User: A lone tryptophan marks the binding site on this target, an acyltransferase from Alphaproteobacteria. How does the starting minibinder meet it?

The target sequence is MSERKKSAWTGIARVLTPSFVVSLYYFLKFKAKISPKAEVEMSPKLHLGNDCHVGSFAKIKATDGVLKIGNRGRIAVGAFIDGGKGTTIGDNFIAGPHVHIVAANYSYSKKGVHLEDMDVISKGITIGDHVWLGAGVTVTDGAEIGDNTIVVANSLVTRKFPADVVLQGNPAKIIARR

The starting binder is GKEEKIKLLKMAIAIVEKREKMAIKKIKEESDDEGEIKERVELVEEVTKPPLQPLEELLKEVKEEN

Structure prediction before any mutation:
């Protein structure tokens, strides 16, 4: 299914399922507090742990593969998470305002193909337990963030990093150990 | 309580089902092309399954609570 057809599918799903139904489902099933102003899909591919909070205007997309977010996640206002073809986020995860986690990319090695018709590739993203992403942090496809790691606001994480560090920069580098 | 959860879930299911029926009715009213109608209706039905199935499963779970 091309990205154009998947986009049309998502739009139709939102019209047919009101946001308060989504919020009610996640509240009753998982004790999750999802703002009615958030865009969270009711998808069997979205595995949300207990006691997660999702702020207004956040968007969580799990259409192409499993997106797992552990218990006690805190996803602040305006955050965007696209799990791509497979993404795992551990327990006690904090995403500050307008964090972007995008586990998908276009294959741009073929010339002459309309961008909307290009293949989507996804290596996935792995984020461990007790990770805090500062406001405006971007995490891209293929990244790994180990447990107990803090990413300073507005950093760009593109590669794999071990546990117990502080990351900063664009592209992010280890600036301290925890 | 249990009874309140059951009422809320039944209402949520009914709302999604009603919106599905209205979308299908509108597709049939807007088009003369049986091929286009079939394709669009199938899409609506496929989009409706993901929210309905988890809601119905949760309703069953709540009804079976001790």
């Amino acid at each position: 299914m091309s990205e154009r057809k998947k986009s049309a599918w998502t739009g139709i799903a939102r019209v047919l399922t009101p946001s308060f139904v989504v919020s009610l489902y996640y509240f009753l099933k998982f004790k999750a507090k999802i703002s009615p102003k958030a865009e969270v899909e009711m998808s069997p591919k979205l595995h949300l742990g207990n006691d997660c909070h999702v702020g207004s205007f956040a968007k969580i997309k799990a259409t192409d593969g499993v997106l797992k977010i552990g218990n006690r996640g805190r996803i602040a206002v305006g955050a965007f998470i696209d799990g791509g073809k497979g993404t795992t986020i551990g327990d006690n995860f904090i995403a500050g305002p307008h964090v972007h986690i995008v586990a998908a990319n276009y294959s741009y090695s073929k010339k002459g193909v309309h961008l909307e018709d290009m293949d989507v590739i996804s290596k996935g993203i792995t984020i461990g337990d007790h990770v805090w992403l500062g406001a405006g942090v971007t995490v891209t496809d293929g990244a790994e963030i180990g447990d107990n790691t803090i990413v300073v606001a507005n950093s760009l994480v593109t590669r794999k990093f071990p546990a117990d560090v502080v990351l900063q920069g664009n592209p992010a580098k280890i600036i301290a150990r925890r | 309580g249990k009874e309140e959860k059951i009422k809320l879930l039944k209402m949520a299911i009914a709302i999604v089902e009603k919106r599905e029926k209205m979308a299908i009715k509108k597709i049939k009213e807007e088009s003369d092309d049986e091929g286009e109608i079939k394709e669009r209706v199938e899409l609506v039905e496929e989009v409706t399954k993901p929210p309905l199935q988890p809601l119905e499963e949760l309703l069953k779970e709540v009804k079976e609570e001790n």

Advisor: Two binder helices cover a largely hydrophobic surface. The first lies along the target's Pro18, Phe20, Val21, Leu24 and Leu28. The second runs from that tryptophan, Trp9, past the target's Ile12 to its Met42, Tyr25 and Lys29. Every structure here is a prediction, and every verdict on binding is computed from those models rather than measured.

User: What happens with p.Ile15Thr and p.Pro51His together?

Advisor: Predicted binding is improved, and this mutant becomes the current lead. In the first helix, Thr15 touches the target's Pro18 and Phe20, as isoleucine does. In the second, His51 keeps proline's contacts with the target's Thr17 and Met42, reaches its Ala13 and hydrogen-bonds to Thr17. Binder Val16 also settles against that threonine. The new bond may help, but this pairing cannot separate the two mutations.

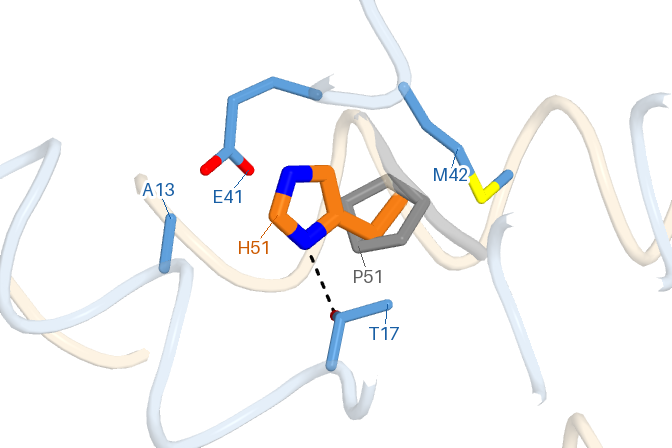
The p.Pro51His site with target Ala13, Thr17, Glu41 and Met42, showing the old side chain in gray, the new one in orange and target residues in blue. Dashes in these pictures mark polar contacts in a single prediction; the text goes by what most predictions agree on, which may be fewer bonds.

User: And p.Thr48Ala, in the second helix?

Advisor: It is a better predicted binder and takes over as the current lead. Either residue only grazes the target's Leu16, but binder Val44 now meets the target's Ile12 and Leu16, and binder Pro50 meets its Trp9. Alanine is small and favors helices, so it may let this stretch seat more snugly.

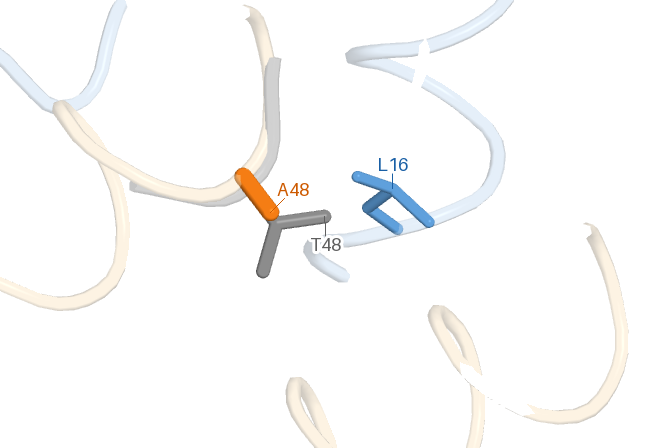
The p.Thr48Ala mutation beside target Leu16.

User: What does p.Glu30Asp do?

Advisor: Predicted binding is unchanged, so Glu30 stays. Neither acid makes a lasting contact with the target from this spot in the first helix, which probably explains why shortening the side chain matters little.

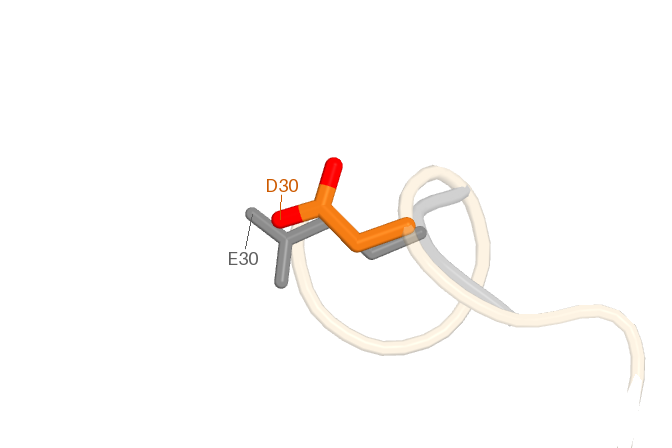
The p.Glu30Asp site, with no target residue near enough to draw.

User: How about p.Leu55Ala with p.Leu58Met?

Advisor: That mutant scores far below the current lead and is dropped. Binder Leu55 normally nestles among the target's Val21, Tyr25 and Met42, while binder Leu58 lies against its Tyr25 and Lys29. The mutant has no reliable bound model. Alanine could leave a hydrophobic gap, though the methionine may contribute too.

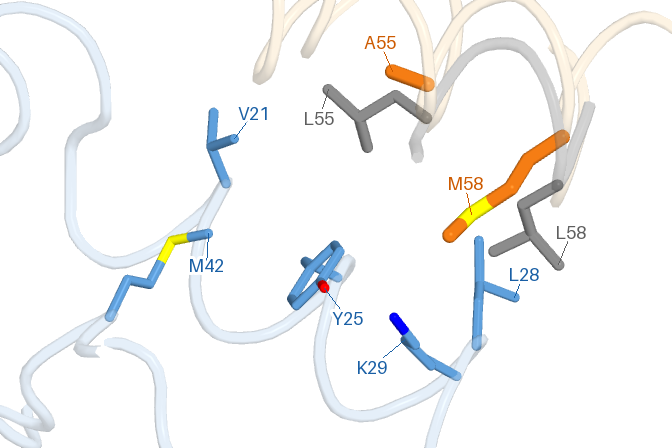
The p.Leu55Ala and p.Leu58Met mutations near target Val21, Tyr25, Leu28, Lys29 and Met42.

User: What comes of p.Val16Leu plus p.Arg19Leu in the first helix?

Advisor: Predicted binding is sharply reduced, and neither is kept. In the current lead, Val16 touches the target's Thr17, and Arg19 lies along its Leu16 and Pro18 while hydrogen-bonding to the backbone of its Val15. A leucine side chain cannot make that bond. This is a plausible cause, but two residues change and the mutant's placement is uncertain.

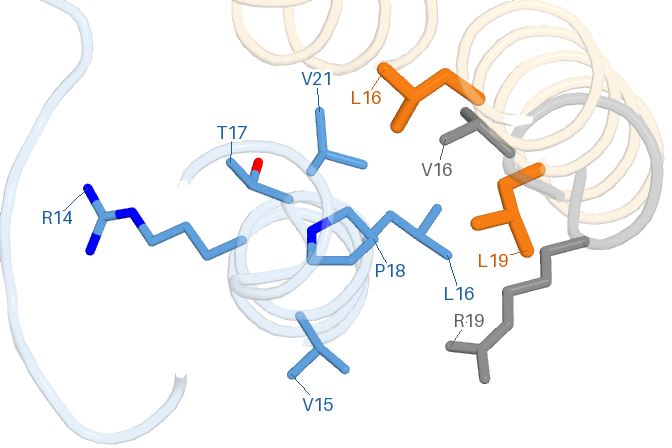
The p.Val16Leu and p.Arg19Leu mutations by target residues Arg14 through Pro18 and Val21.

User: What about p.Leu55Gln alone?

Advisor: It is a far poorer predicted binder, so leucine remains. No trustworthy arrangement of the complex emerges. Glutamine's flexible, polar amide is presumably a poor replacement for leucine among the target's Val21, Tyr25 and Met42, where it would give up contact with water.

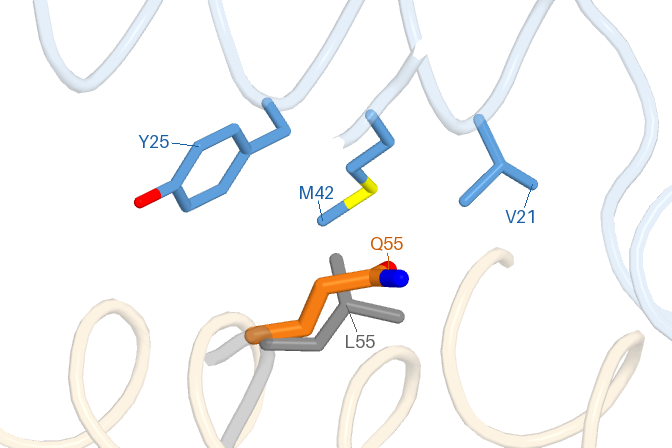
The p.Leu55Gln mutation facing target Val21, Tyr25 and Met42.

User: And p.Leu55His?

Advisor: This one scores level with the current lead, which stands. Histidine keeps leucine's contacts with the target's Val21, Tyr25 and Met42 and adds a hydrogen bond to the Val21 backbone. Binder Val16 also reaches that valine, while binder His51 loses the target's Ala13. Polarity seems acceptable here when the side chain packs well and finds a bonding partner.

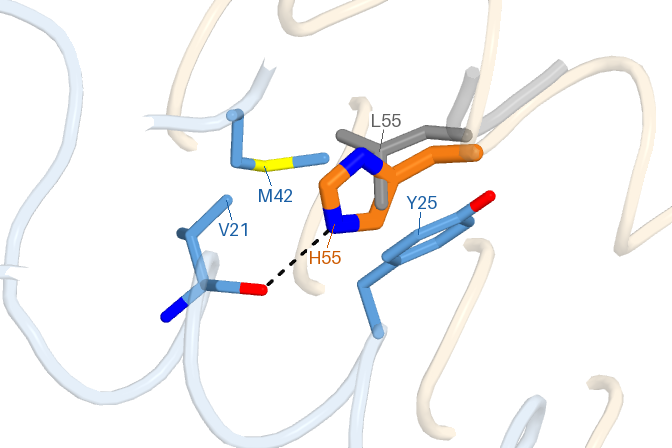
The p.Leu55His mutation among target Val21, Tyr25 and Met42.

User: How do p.Val16Ser and p.Arg19Ser fare together?

Advisor: They score far below the current lead and are set aside. The model cannot place this mutant with confidence. Serine offers little surface to replace valine against the target's Thr17, and is probably too short to stand in for arginine at the backbone of its Val15. Either loss could matter.

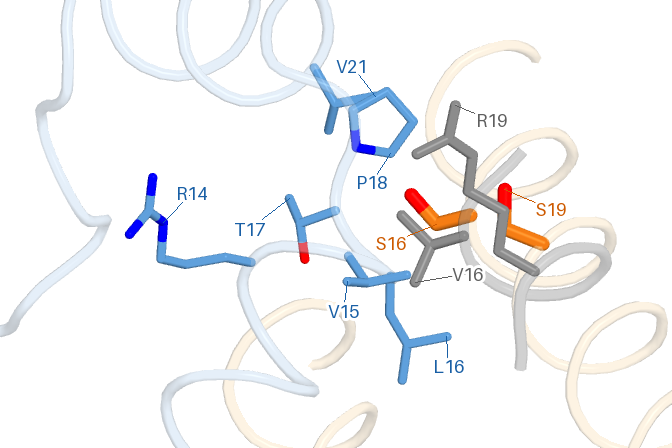
The p.Val16Ser and p.Arg19Ser mutations near target Val15, Leu16, Thr17 and Pro18.

User: What is the effect of p.Val44Ala?

Advisor: Predicted binding is reduced, so Val44 is retained. From the second helix, valine rests on the target's Ile12 and Leu16, whereas alanine hardly reaches them. Binder His51 also loses its packing against the target's Met42. Valine's branched side chain appears to supply useful hydrophobic cover.

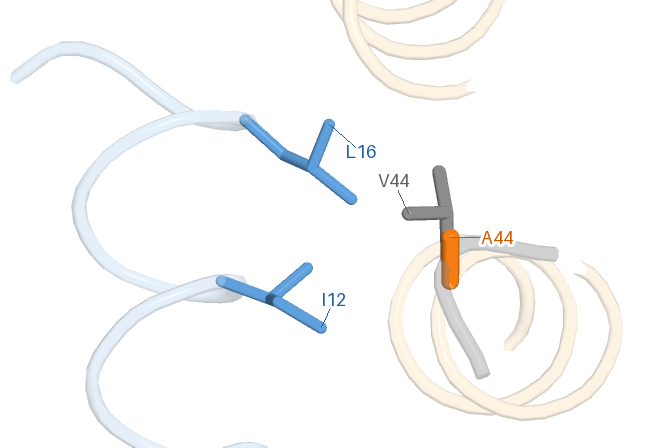
The p.Val44Ala mutation opposite target Ile12 and Leu16.

User: Where does p.Leu55Phe land?

Advisor: Predicted binding is essentially unchanged, and Leu55 stays. The ring meets the same target residues, Val21, Tyr25 and Met42. Binder Thr15 shifts from the target's Phe20 to its Val21, binder Ala12 loses that valine, and binder Val44 loses the target's Leu16. The extra bulk seems to fit at the price of small rearrangements.

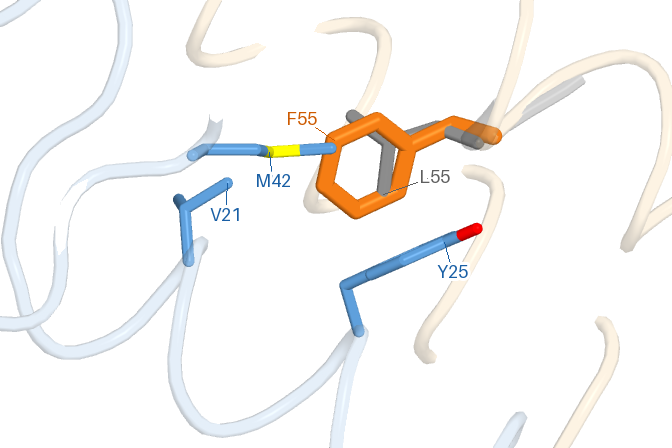
The p.Leu55Phe mutation against target Val21, Tyr25 and Met42.

User: And p.Arg19Phe by itself?

Advisor: The mutant is a much poorer predicted binder and is discarded. It yields no dependable bound structure. Phenylalanine could in principle cover the target's Leu16 and Pro18, but it cannot donate arginine's hydrogen bond to the target's Val15 backbone. Changing this position alone is enough for a large predicted loss.

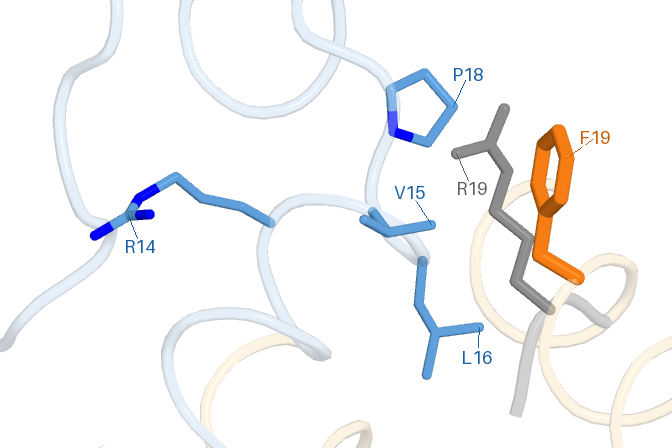
The p.Arg19Phe mutation beside target Arg14, Val15, Leu16 and Pro18.

User: What follows from p.Thr15Glu with p.Val47Tyr?

Advisor: Predicted binding is greatly reduced, and neither carries forward. Glu15 keeps threonine's contact with the target's Pro18 but loses its Phe20. Tyr47 touches the target's Trp9, Ile12, Ala13 and Leu16, just as valine does, while binder Val44 loses Leu16. A charge beside a nonpolar patch or crowding by the ring could be responsible, but these modest contact changes do not settle it.

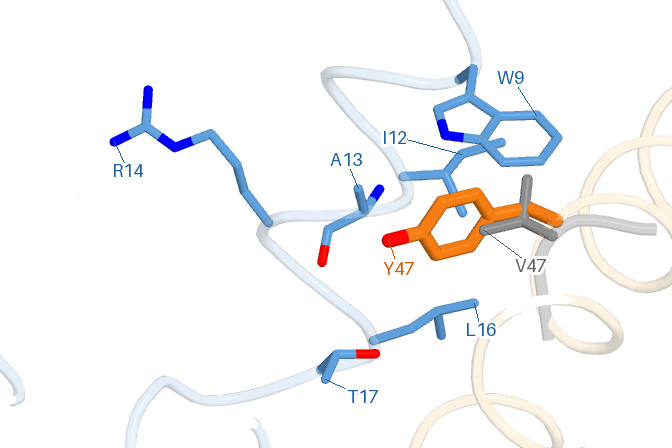
The p.Val47Tyr mutation with target Trp9, Ile12, Ala13 and Leu16.

User: What does p.Pro54Met bring?

Advisor: It scores far above the current lead and replaces it. Proline touches only the target's Tyr25, while methionine extends to its Met42, Ser43 and Pro44 as well. Some packing disappears: binder Thr15 with target Phe20, binder Pro50 with target Trp9, and binder His51 with target Thr17. The long, flexible side chain likely more than compensates by covering the loop, and removing a proline may also steady the second helix.

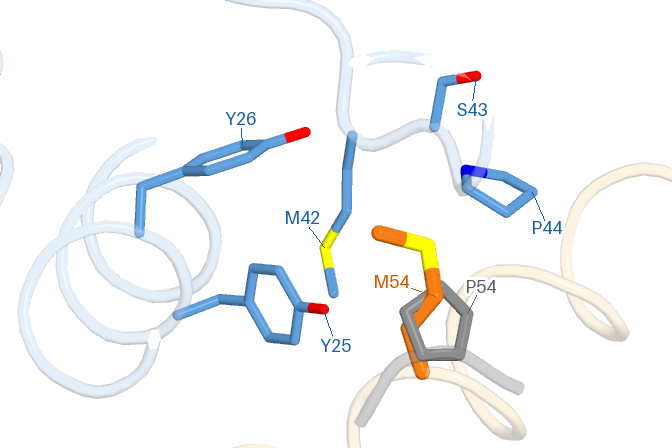
The p.Pro54Met mutation with target Tyr25, Tyr26, Met42, Ser43 and Pro44.

User: How about p.Lys21Arg and p.Lys60Gln?

Advisor: Predicted binding is unchanged, and both lysines stay. These positions, one on each helix, have no persistent contact with the target before or after, so the interface probably has little stake in them.

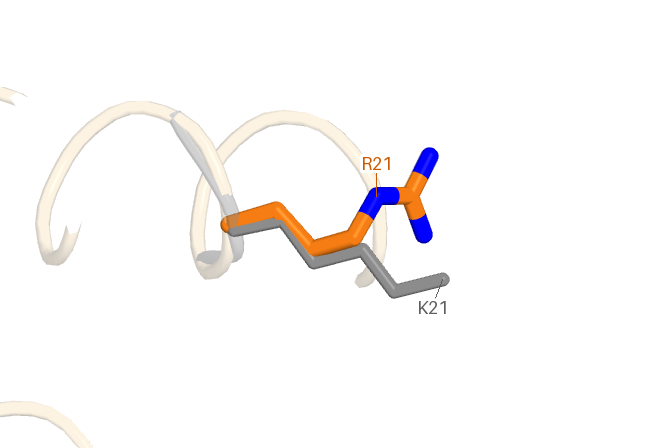
The p.Lys21Arg site, with no target residue close enough to show.

User: What happens with p.Arg19Gln?

Advisor: It is a poorer predicted binder, so arginine is kept. Glutamine preserves the hydrogen bond to the target's Val15 backbone and the contact with its Leu16, but loses its Pro18. The loss is milder than for the other replacements here, suggesting that the bond matters and that arginine's length or charge adds something further.

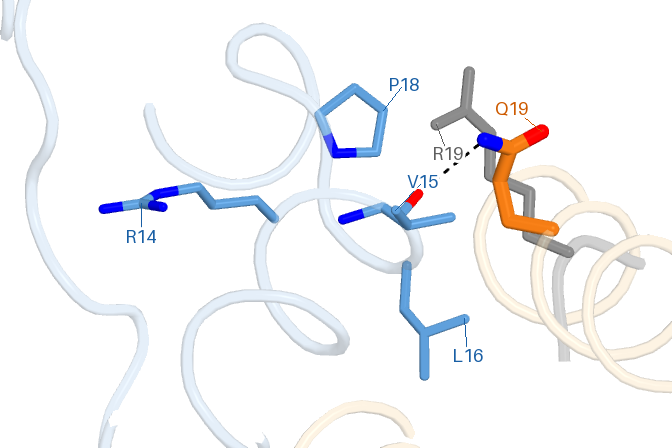
The p.Arg19Gln mutation near target Arg14, Val15, Leu16 and Pro18.

User: And p.Leu8Asp together with p.Leu58Arg?

Advisor: The pair scores far below the current lead and is not adopted. Binder Leu8 ordinarily covers the target's Leu24, and binder Leu58 its Tyr25 and Lys29. The mutant's binding mode is unresolved. Both mutations put charge on hydrophobic contacts, and arginine might also repel the target's Lys29, but their shares cannot be separated.

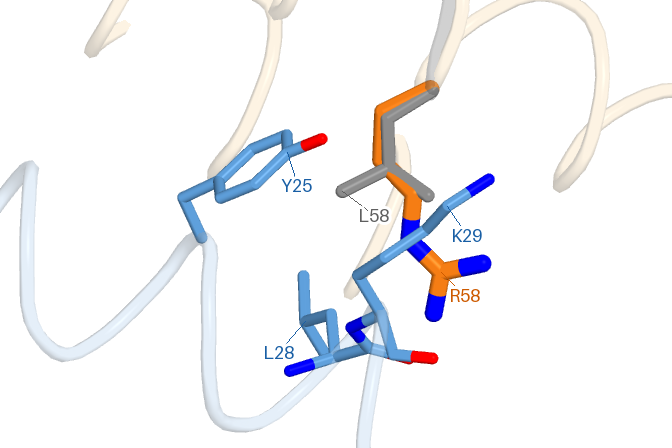
The p.Leu58Arg mutation, laid onto the current lead's pose, near target Tyr25, Leu28 and Lys29.

User: What about the reversion p.His51Pro?

Advisor: Predicted binding is about unchanged, so His51 remains. Proline packs against the target's Thr17 and Met42, giving up histidine's contact with its Ala13 and the hydrogen bonds to Thr17 and the Met42 backbone. Binder Thr15 and Val16 gain the target's Val21, while Val16 loses the target's Thr17 and binder Val44 its Leu16. With Met54 present, at least, those hydrogen bonds appear dispensable.

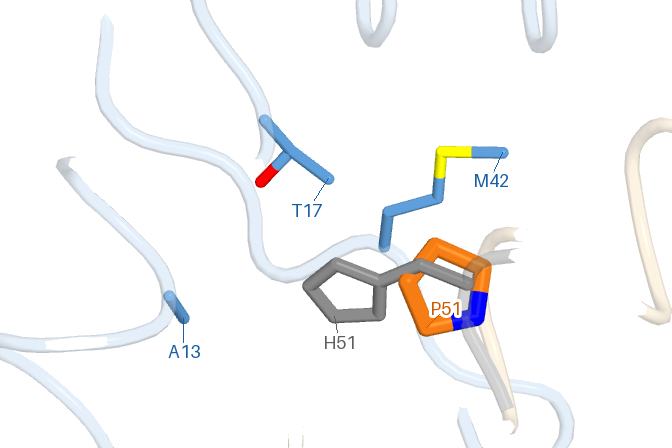
The p.His51Pro mutation with target Ala13, Thr17 and Met42.

User: Which design comes out best overall?

Advisor: The one carrying p.Ile15Thr, p.Thr48Ala, p.Pro51His and p.Pro54Met. It is a far better predicted binder than the start, with a confidently modelled interface.

Its sequence is GKEEKIKLLKMAIATVEKREKMAIKKIKEESDDEGEIKERVELVEEVAKPHLQMLEELLKEVKEEN

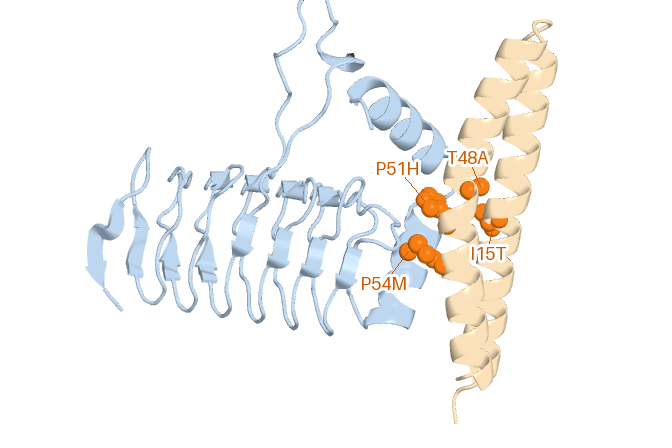
The whole final complex, with the target in pale blue, the binder in pale orange and side chains that differ from the start as orange spheres.

User: So what does this target want from a binder?

Advisor: The predictions favor broad hydrophobic packing with a well-placed polar anchor. That anchor is binder Arg19, long enough to bond to the target's Val15 backbone while lying against its Pro18. Around the target's Tyr25 and Met42, they favor methionine at binder position 54 and a substantial side chain at 55, where leucine, phenylalanine and histidine all serve. Near the target's Ile12 and Leu16, they favor valine at binder position 44 and alanine at 48.

Binder Leu8, Val16, Val47 and Leu58 also make nonpolar contacts worth preserving, though they change only in paired mutants. Binder Glu46 and Glu61 form modelled salt bridges with the target's Lys5 and Lys29, but their value is untested, and position 51 accepts histidine or proline.

The predictions argue against replacing binder Arg19, especially with a side chain unable to make its backbone bond, against shrinking Val44, and against glutamine at 55. More tentatively, they disfavor alanine at 55, a large ring at 47 and new charges at 8, 15 or 58.